Biochemist: The target is a Methanomicrobiales redox protein, a regulator of disulfide bond formation.

Its sequence: MRGADETIPDFSDLTCTNLMIRLKMLLKKAPDGTPVVCYVRRDQKDTVETPFSRSGYEVKVHKADTNRYRVSLTKCEEEPDL

The starting antibody Fv, numbered sequentially along each chain: VH: QVQLVQSGAEVKKPGSSVKVSCKASGGSIRSLAISWVRQAPGQGLEWMGWILSALRVDNYAQKFQGRVIITADESSNTAYMELNSLKSEDTAVYYCAKIRITQIIPGVVSDWLGMDIWGQGTMVTVSS VL: DIVLTQTPLSLPVSLGDQASISCRSSQSLLGSKGNTYLHWYLQKPGQSPKLLIYKVSNRFSGVPDRFSGSGSGTDFTLKISRVEAEDLGVYFCSQNYGATRYTFGAGTKLELK

Predicted complex (target, then binder):
């Protein structure tokens, strides 16, 4: 999918640094508990999944096509902590 | 104006499954957040889950996780709720409803509000 | 799991009365960005629920101004300034704190004496 108005942004052409910047910008806009969704390359999958899972996010990964994965990030701070 | 029209009443045996349809008109199901809510006879409302096809996301109430499957078919402009392993306690009217959302921007919905448009309801009776 | 407790469960009225319905949450519904996701619905007999009030105090389109919502934190109120026959039915409060997970109160039946 190229150049059209895409509801799910495709970050597969970004550097790891720019990917993390874009994801953080989207996460700032999302209400608490709202998933943030993007496409990433196969080699970006672990760059997103591991750090966000460690930071208290629910991360869902779904293979979208041969070279892309759809990633959904949801902040889990809904539950009260001590 | 969006309208939601549901499939007809069903009578089911315990242990079986039911799949209720919710056809949208006046808008594309892809851009609608479709929620499912049930109401047992004489009882209150119970949220089951929602789907938003534009972002390929769904969410389920914990009580129904593993028993309910919510899907949407963009080609028929129809959402579905399938409830498995039916018990007599699942006898209820099942509603689909559109969650009012303020804006979809690429990758996120900026606000999730109340359910502003409801289907007419589908009675599902589970009896032996 | 956020529990909403409505009182009273039944509210008998005469037409023209003021009515007041309470909804109490098991925890604060104030979101990190300052929004409070507490809504009110009316279900008339034999009908689907209809949205009346969203985010505490905002009347949905077409809802008469005799309906008003108020409250904050854990305590919320729906008021009807002058009850009309079309207002009879069951009122539900609902929340989606954390934006995407919904629960409902048990309902308050507004009925004639």
């Amino acid at each position: 999918m190229r150049g059209a108005d895409e509801t799910i942004p495709d970050f597969s052409d970004l550097t790891c640094t720019n990917l993390m910047i874009r994801l953080k910008m989207l996460l700032k806009k999302a209400p608490d508990g709202t998933p943030v969704v993007c496409y990433v390359r196969r080699d970006q999958k672990d760059t997103v999944e591991t750090p966000f899972s460690r930071s208290g996010y629910e991360v869902k990964v779904h293979k979208a096509d041969t070279n892309r994965y759809r990633v959904s990030l949801t902040k889990c701070e809904e539950e009260p902590d001590l | 104006q969006v309208q939601l029209v549901q499939s007809g009443a069903e009578v089911k045996k315990p242990g079986s499954s039911v799949k209720v349809s919710c056809k949208a008109s006046g808008g594309s199901i892809r851009s609608l957040a479709i929620s499912w809510v049930r109401q047992a006879p004489g009882q209150g409302l119970e949220w089951m889950g929602w789907i938003l096809s534009a972002l390929r996301v769904d969410n389920y109430a914990q009580k129904f996780q593993g028993r309910v499957i919510i899907t949407a078919d963009e080609s028929s402009n129809t959402a579905y709720m399938e409830l498995n392993s039916l018990k007599s306690e699942d006898t209820a009217v099942y509603y689909c409803a559109k969650i009012r959302i303020t804006q979809i921007i690429p990758g996120v919905v900026s606000d999730w509000l109340g359910m502003d448009i409801w289907g007419q309801g589908t009675m599902v009776t589970v009896s032996s | 799991d956020i529990v909403l407790t409505q009182t009273p469960l039944s509210l008998p009225v005469s037409l023209g009365d003021q009515a007041s319905i309470s909804c109490r949450s098991s925890q604060s519904l104030l979101g990190s960005k300052g929004n409070t996701y507490l809504h009110w619905y009316l279900q008339k007999p034999g009908q689907s629920p209809k949205l009346l009030i969203y985010k505490v105090s905002n009347r949905f389109s077409g809802v008469p101004d005799r309906f008003s919502g108020s409250g904050s934190g854990t305590d919320f109120t729906l008021k009807i300034s002058r009850v009309e026959a079309e207002d009879l039915g069951v009122y539900f409060c609902s929340q989606n704190y954390g934006a995407t997970r919904y629960t409902f109160g048990a309902g308050t039946k507004l009925e004639l004496k």

Structural biologist: However plausible, these structures and binding outcomes are computed, not measured.

Biochemist: Heavy Asp58 grazes target Lys60, and light Gly98 grazes target Asp32, Gly33, Thr34 and Glu78. Does heavy Asp58Pro + light Gly98Ser outperform the starting design?

Structural biologist: No, it is predicted to underperform badly, with no reliable pose. Both swaps restrict the backbone, possibly distorting their loops.

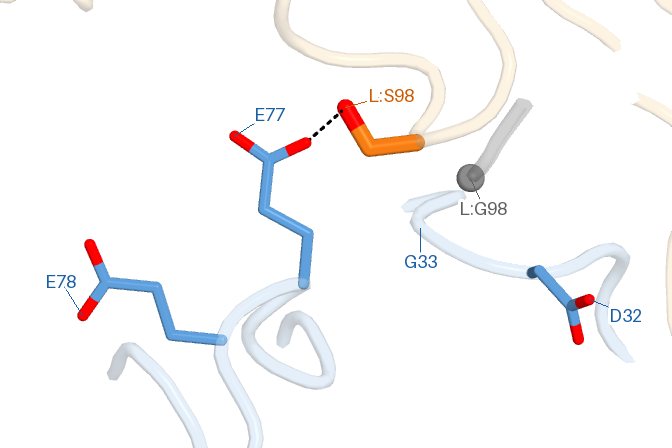
Light Gly98Ser with target Asp32, Gly33 and Glu78; the old side chain is gray, the new orange and the target's residues blue. The close-ups each come from a single predicted structure, whose polar contacts are dashed; only those that persist from model to model count as bonds in the text.

Biochemist: Light Gly31 has no stable contact, and light Tyr97 brushes target Glu78. Does light Gly31Arg + light Tyr97Phe weaken binding?

Structural biologist: No, it strengthens predicted binding and becomes the current lead. Light Arg31 finds no steady partner, but light Phe97 rests against target Asp32, Gly33, Cys76 and Glu77. Losing the hydroxyl may let the ring settle closer.

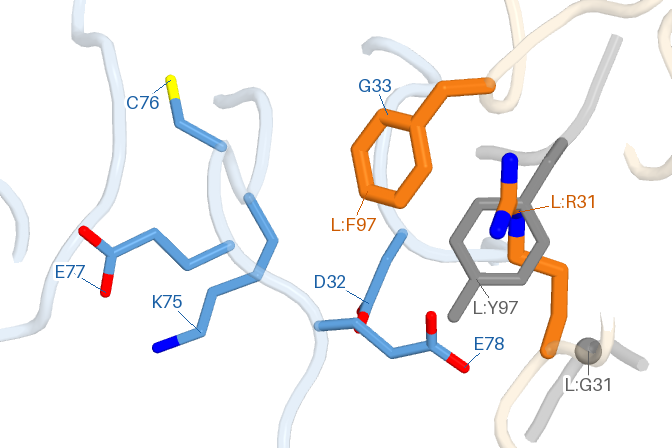
Light Tyr97Phe + light Gly31Arg with target Asp32, Gly33, Cys76 and Glu77.

Biochemist: Heavy Ser31 lacks steady contacts. Heavy Arg56 salt-bridges target Asp5 and lies against target Ile8 and Arg70. How does heavy Ser31Arg + heavy Arg56Tyr change predicted affinity?

Structural biologist: It rises, and both swaps carry forward. Heavy Arg31 skims target Asp5 and Thr7. Heavy Tyr56 keeps the packing, probably relieving repulsion from target Arg70.

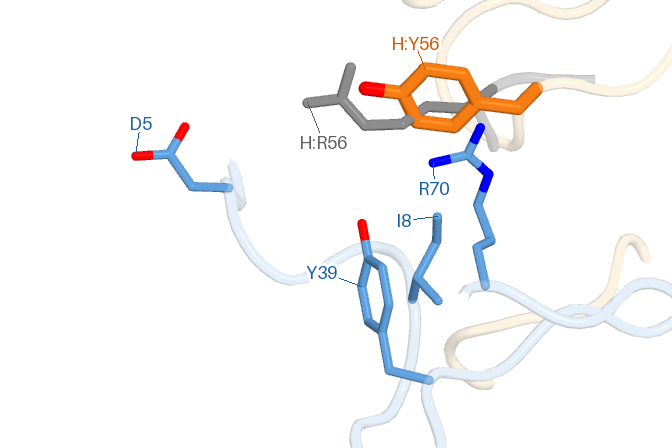
Heavy Arg56Tyr with target Asp5, Ile8 and Arg70.

Biochemist: Light Ala99 shares a backbone hydrogen bond with target Asp32 and touches target Gly33 and Thr34; light Arg101 salt-bridges target Glu77. How does light Ala99Asn + light Arg101His stack up against the current lead?

Structural biologist: Far behind in modelled binding. Asparagine meets target Cys76 instead, and histidine disengages. Losing the hydrogen bond and salt bridge plausibly explains it.

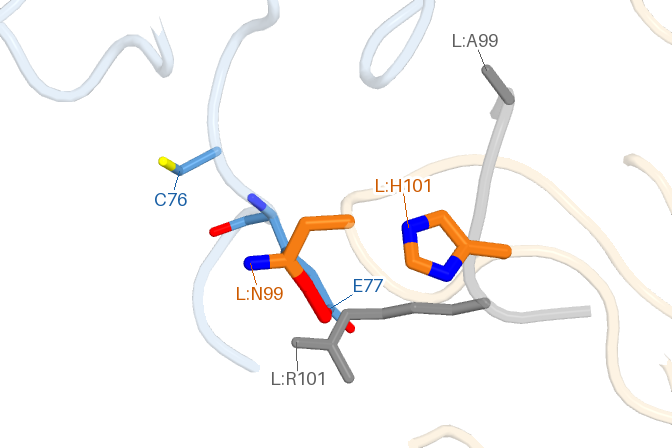
Light Ala99Asn + light Arg101His with target Cys76 and Glu77, the old binder overlaid on the new pose.

Biochemist: Heavy Tyr56 contacts target Ile8 and Arg70, and light Phe97 contacts target Asp32 and Glu77. Is heavy Tyr56Arg + light Phe97Tyr worse at binding?

Structural biologist: Yes, it is predicted to be worse. Arginine again puts positive charge beside target Arg70, and tyrosine loses target Glu77. Either reversal could be responsible.

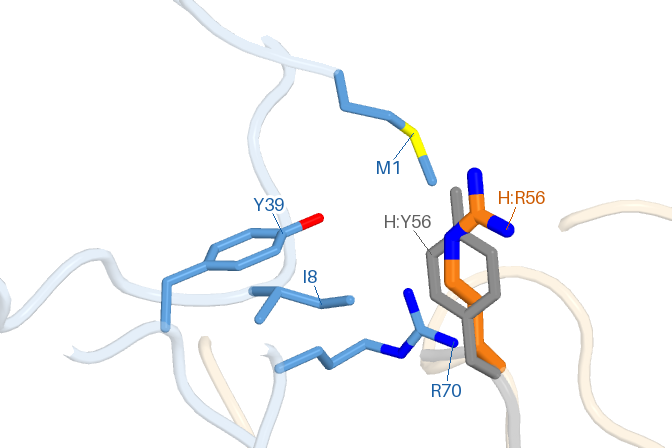
Heavy Tyr56Arg with target Ile8, Tyr39 and Arg70.

Biochemist: Heavy Arg31 skims target Asp5 and Thr7, while light Lys33 brushes target Lys28 through Pro31. Does heavy Arg31Ala + light Lys33Tyr make the binder less sticky?

Structural biologist: Yes, less sticky in the prediction. Tyrosine hydrogen-bonds to target Lys28's backbone, but alanine has no stable contact. Removing positive charge near acidic target residues may outweigh that bond.

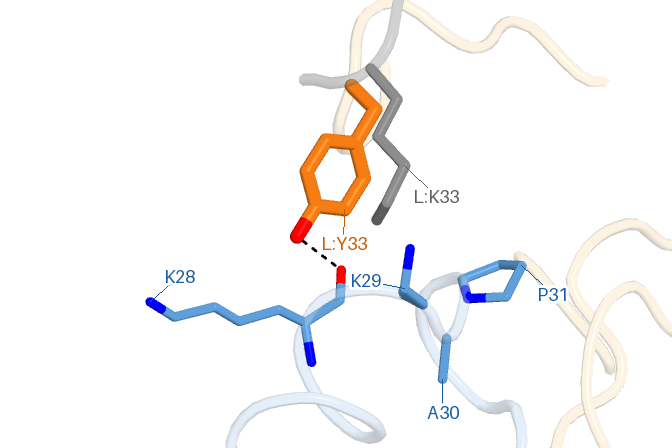
Light Lys33Tyr with target Lys28 through Pro31.

Biochemist: Heavy Trp112 covers target Pro31 and Thr34, hydrogen-bonding to the latter; light Arg101 pairs with target Glu77. Does heavy Trp112Leu + light Arg101Trp outperform the current lead?

Structural biologist: No, computed binding is far weaker. Leucine only grazes target Thr34, and the new tryptophan finds no partner. Lost ring packing and lost charge pairing are both likely costs.

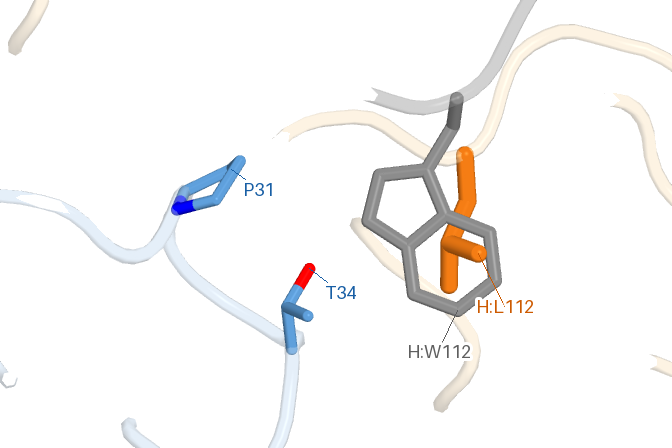
Heavy Trp112Leu with target Pro31 and Thr34.

Biochemist: Heavy Leu55 leans on target Thr7, and light Tyr37 just reaches target Pro31. Does heavy Leu55Gly + light Tyr37Trp weaken binding?

Structural biologist: Yes, sharply in the prediction, leaving no trustworthy pose. Glycine may remove useful packing, or tryptophan may crowd the interface.

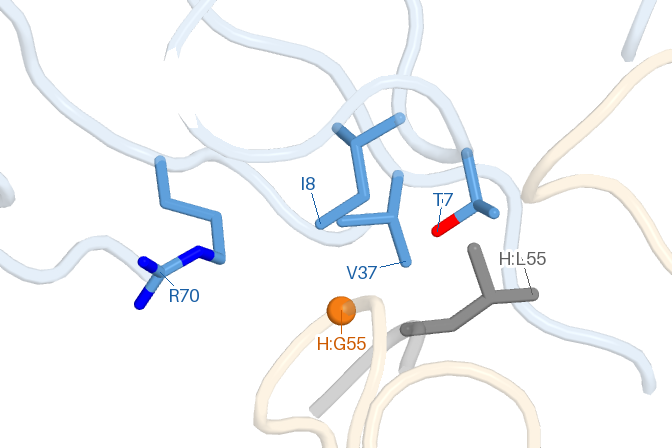
Heavy Leu55Gly with target Thr7, Ile8 and Val37.

Biochemist: Heavy Arg31 skims target Asp5 and Thr7; light Phe97 rests on target Asp32 and Glu77. Describe the change in predicted affinity with heavy Arg31Leu + light Phe97His.

Structural biologist: It falls. Leucine merely brushes target Thr7, and histidine target Glu77. The smaller, more polar ring seems to cover this patch poorly, though the lost charge may also matter.

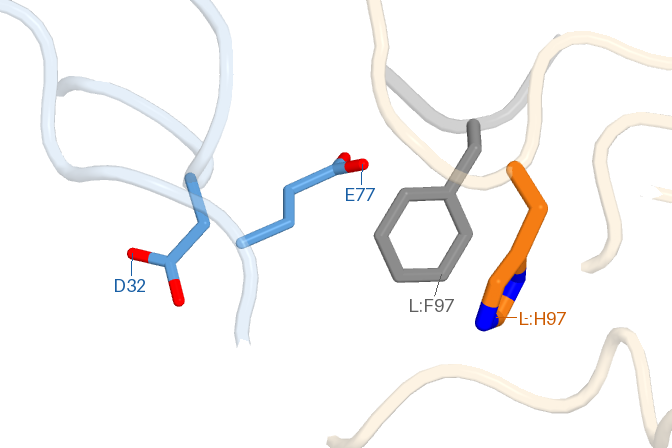
Light Phe97His with target Asp32 and Glu77.

Biochemist: Neither heavy Ile101 nor light Ser32 holds a steady contact. How does heavy Ile101Arg + light Ser32Arg stack up?

Structural biologist: Ahead on predicted binding, so this candidate becomes the current lead. Heavy Arg101 salt-bridges target Glu6; light Arg32 salt-bridges target Asp32 and hydrogen-bonds to target Ala30's backbone. The pose shifts, bringing heavy Val108 onto target Pro9 and Leu26. Long, positive side chains apparently suit these acidic loops.

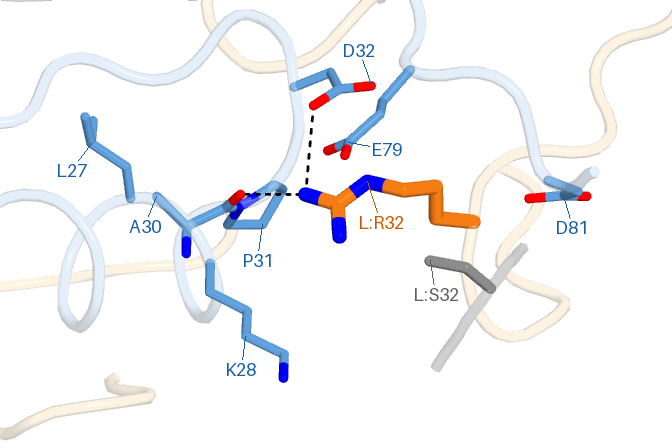
Light Ser32Arg with target Ala30, Pro31 and Asp32.

Biochemist: Heavy Val57 touches target Pro35, and heavy Arg101 pairs with target Glu6. Is heavy Val57Ile + heavy Arg101Ile worse at binding?

Structural biologist: Yes, far worse as modelled. Heavy Ile57 still meets target Pro35, but heavy Ile101 disengages and the pose moves. The missing salt bridge is the likelier cause.

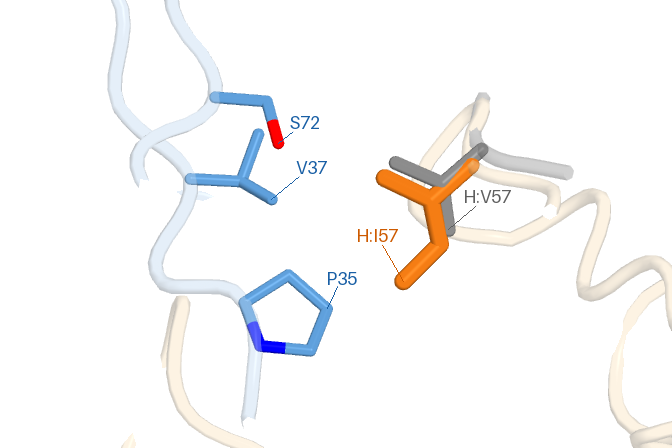
Heavy Val57Ile with target Pro35, Val37 and Ser72.

Biochemist: Heavy Arg101 has that same bridge, while heavy Ser110 grazes target Pro31 and Thr34. With heavy Arg101Pro + heavy Ser110Thr, is the binder less sticky?

Structural biologist: Yes, it is expected to be much less sticky. Threonine brushes target Lys29 and Pro31, proline lacks a partner, and the pose moves again. Besides losing the bridge, proline may strain CDR-H3.

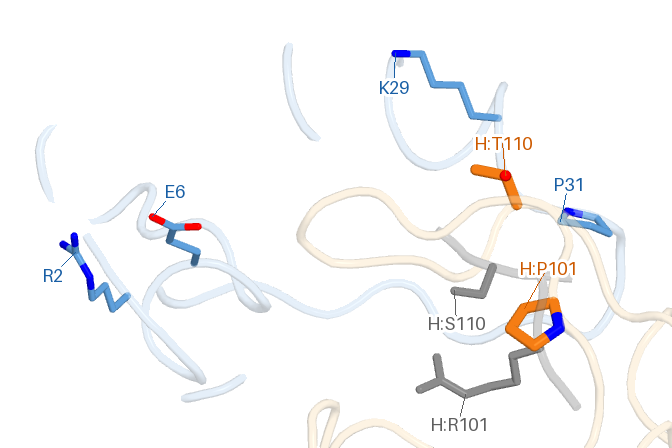
Heavy Ser110Thr + heavy Arg101Pro with target Glu6, Lys29 and Pro31.

Biochemist: Heavy Arg31 now rests on target Asp5, and heavy Ile104 on target Pro31. Does heavy Arg31Met + heavy Ile104Ala outperform the current lead?

Structural biologist: No, it underperforms in predicted binding. Both contacts survive, and methionine adds target Glu6. Lost positive charge or alanine's smaller surface could account for the drop.

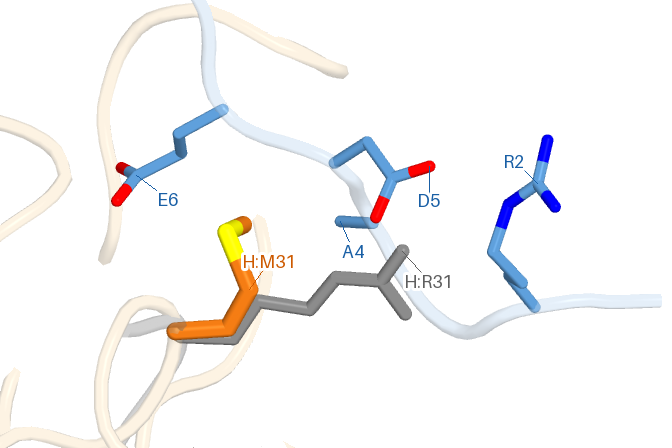
Heavy Arg31Met with target Asp5 and Glu6.

Biochemist: Light Phe97 lies against target Asp32, Gly33 and Cys76 through Glu78; light Gly98 shares a backbone hydrogen bond with target Asp32. Does light Phe97Lys + light Gly98His weaken binding?

Structural biologist: Yes, predicted binding drops steeply. Lysine finds no steady partner, histidine trades the hydrogen bond for contact with target Glu77, and light Arg32 loses its salt bridge. Close fit seems to matter more here than added charge.

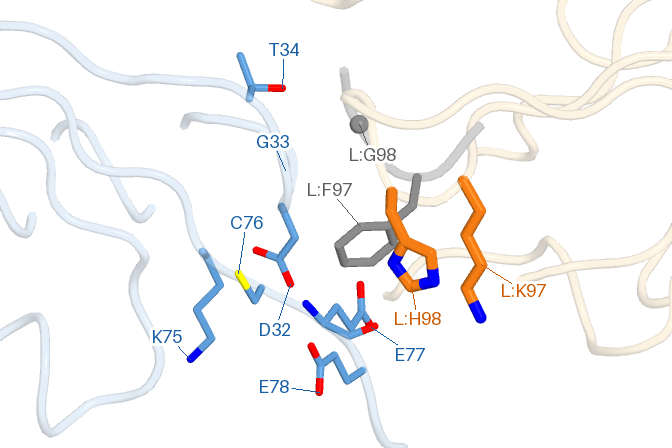
Light Phe97Lys + light Gly98His with target Asp32, Gly33 and Glu77.

Biochemist: Heavy Arg30 salt-bridges target Asp5, and light Leu30 skims target Glu78. What happens to predicted affinity with heavy Arg30Ile + light Leu30Asn?

Structural biologist: It holds about steady, and the current lead stays. Neither replacement keeps a stable contact. New hydrogen bonds may compensate, from heavy Ser110 to target Glu6 and from light Lys33 to the target backbone.

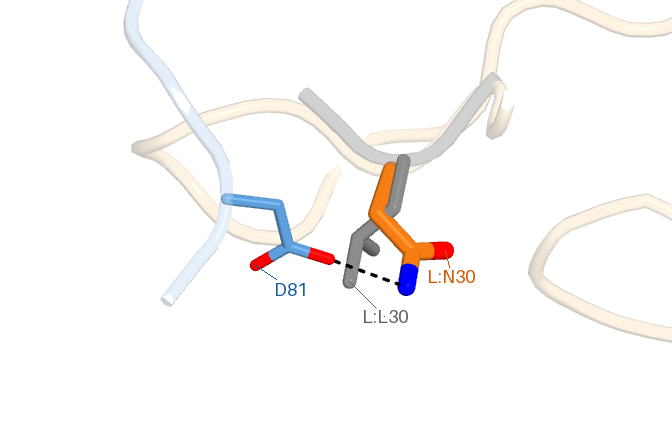
Light Leu30Asn with target Asp81.

Biochemist: Heavy Leu32 has no steady contact, and heavy Ala54 touches target Glu6. Is heavy Leu32Pro + heavy Ala54Arg worse at binding?

Structural biologist: Yes, this candidate is predicted to be far worse. Arginine still touches target Glu6 and proline has no partner, so the contacts don't explain it. Proline might distort CDR-H1.

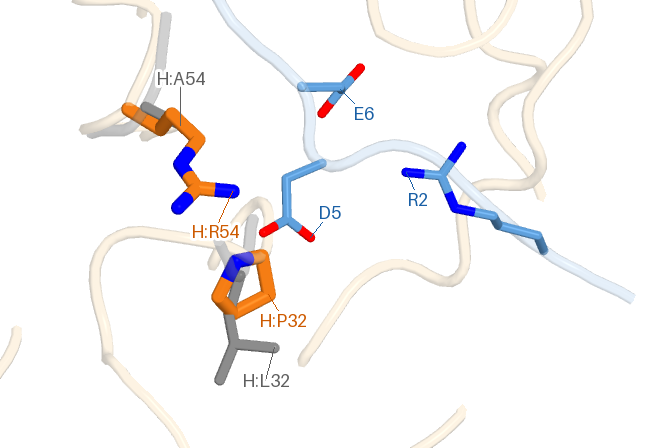
Heavy Ala54Arg + heavy Leu32Pro with target Arg2, Asp5 and Glu6.

Biochemist: Heavy Tyr56 covers target Ile8 and Arg70, and heavy Trp112 covers target Thr34 and Pro35. Does heavy Tyr56Asn + heavy Trp112Leu make the binder less sticky?

Structural biologist: Yes, much less, as modelled. Asparagine keeps target Arg70, adding a backbone hydrogen bond, but loses target Ile8. Leucine disengages and the pose shifts. Smaller side chains probably cannot replace the broad aromatic surfaces.

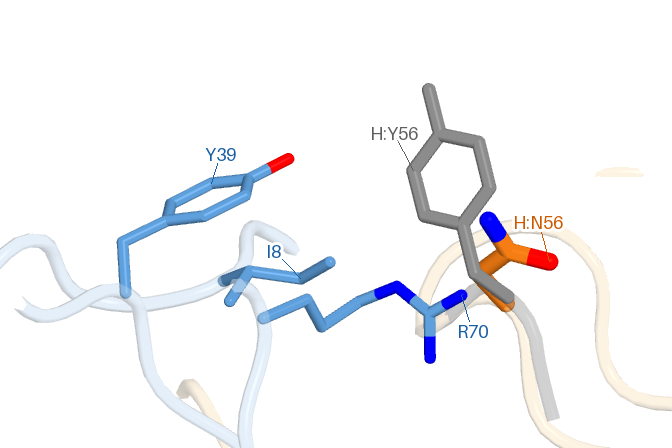
Heavy Tyr56Asn with target Ile8, Tyr39 and Arg70.

Biochemist: Which candidate is best overall?

Structural biologist: The one carrying heavy Ser31Arg + heavy Arg56Tyr + heavy Ile101Arg + light Gly31Arg + light Ser32Arg + light Tyr97Phe. It is predicted to bind far better than the start, with a confidently modelled interface.

Its sequence: VH: QVQLVQSGAEVKKPGSSVKVSCKASGGSIRRLAISWVRQAPGQGLEWMGWILSALYVDNYAQKFQGRVIITADESSNTAYMELNSLKSEDTAVYYCAKIRRTQIIPGVVSDWLGMDIWGQGTMVTVSS VL: DIVLTQTPLSLPVSLGDQASISCRSSQSLLRRKGNTYLHWYLQKPGQSPKLLIYKVSNRFSGVPDRFSGSGSGTDFTLKISRVEAEDLGVYFCSQNFGATRYTFGAGTKLELK

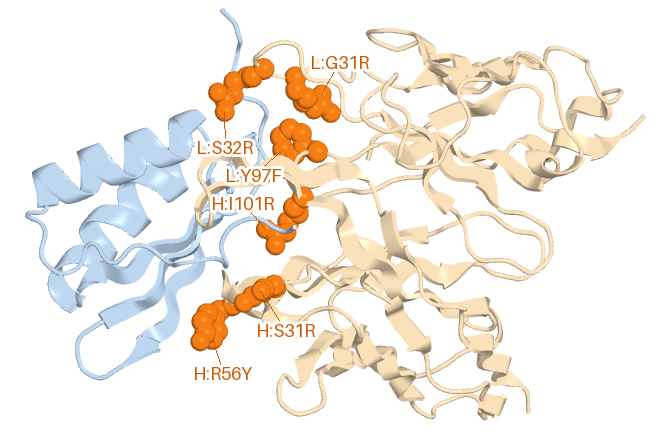
The final complex, with the target pale blue, the binder pale orange and side chains changed from the start as orange spheres.

Biochemist: What does this target want from a binder?

Structural biologist: The predictions favor arginines reaching its acidic loops: heavy Arg101 at target Glu6, light Arg32 at target Asp32 and heavy Arg31 beside target Asp5. Light Arg31 ends up paired with target Glu78, and light Arg101, bonded to target Cys76's backbone, also looks worth keeping.

They favor aromatic packing too: heavy Tyr56 on target Ile8 and Arg70, heavy Trp112 on target Thr34 and Pro35, and light Phe97 between the target's Asp32 and Glu77 loops. Heavy Leu55 and Val108 add nonpolar contact, while small light Gly98 and Ala99 make backbone hydrogen bonds.

Because swaps come in pairs, individual roles remain inferences. Still, the predictions argue against positive charge beside target Arg70, shrinking those aromatics, enlarging light Gly98 or Ala99, and proline at heavy positions 32, 58 or 101.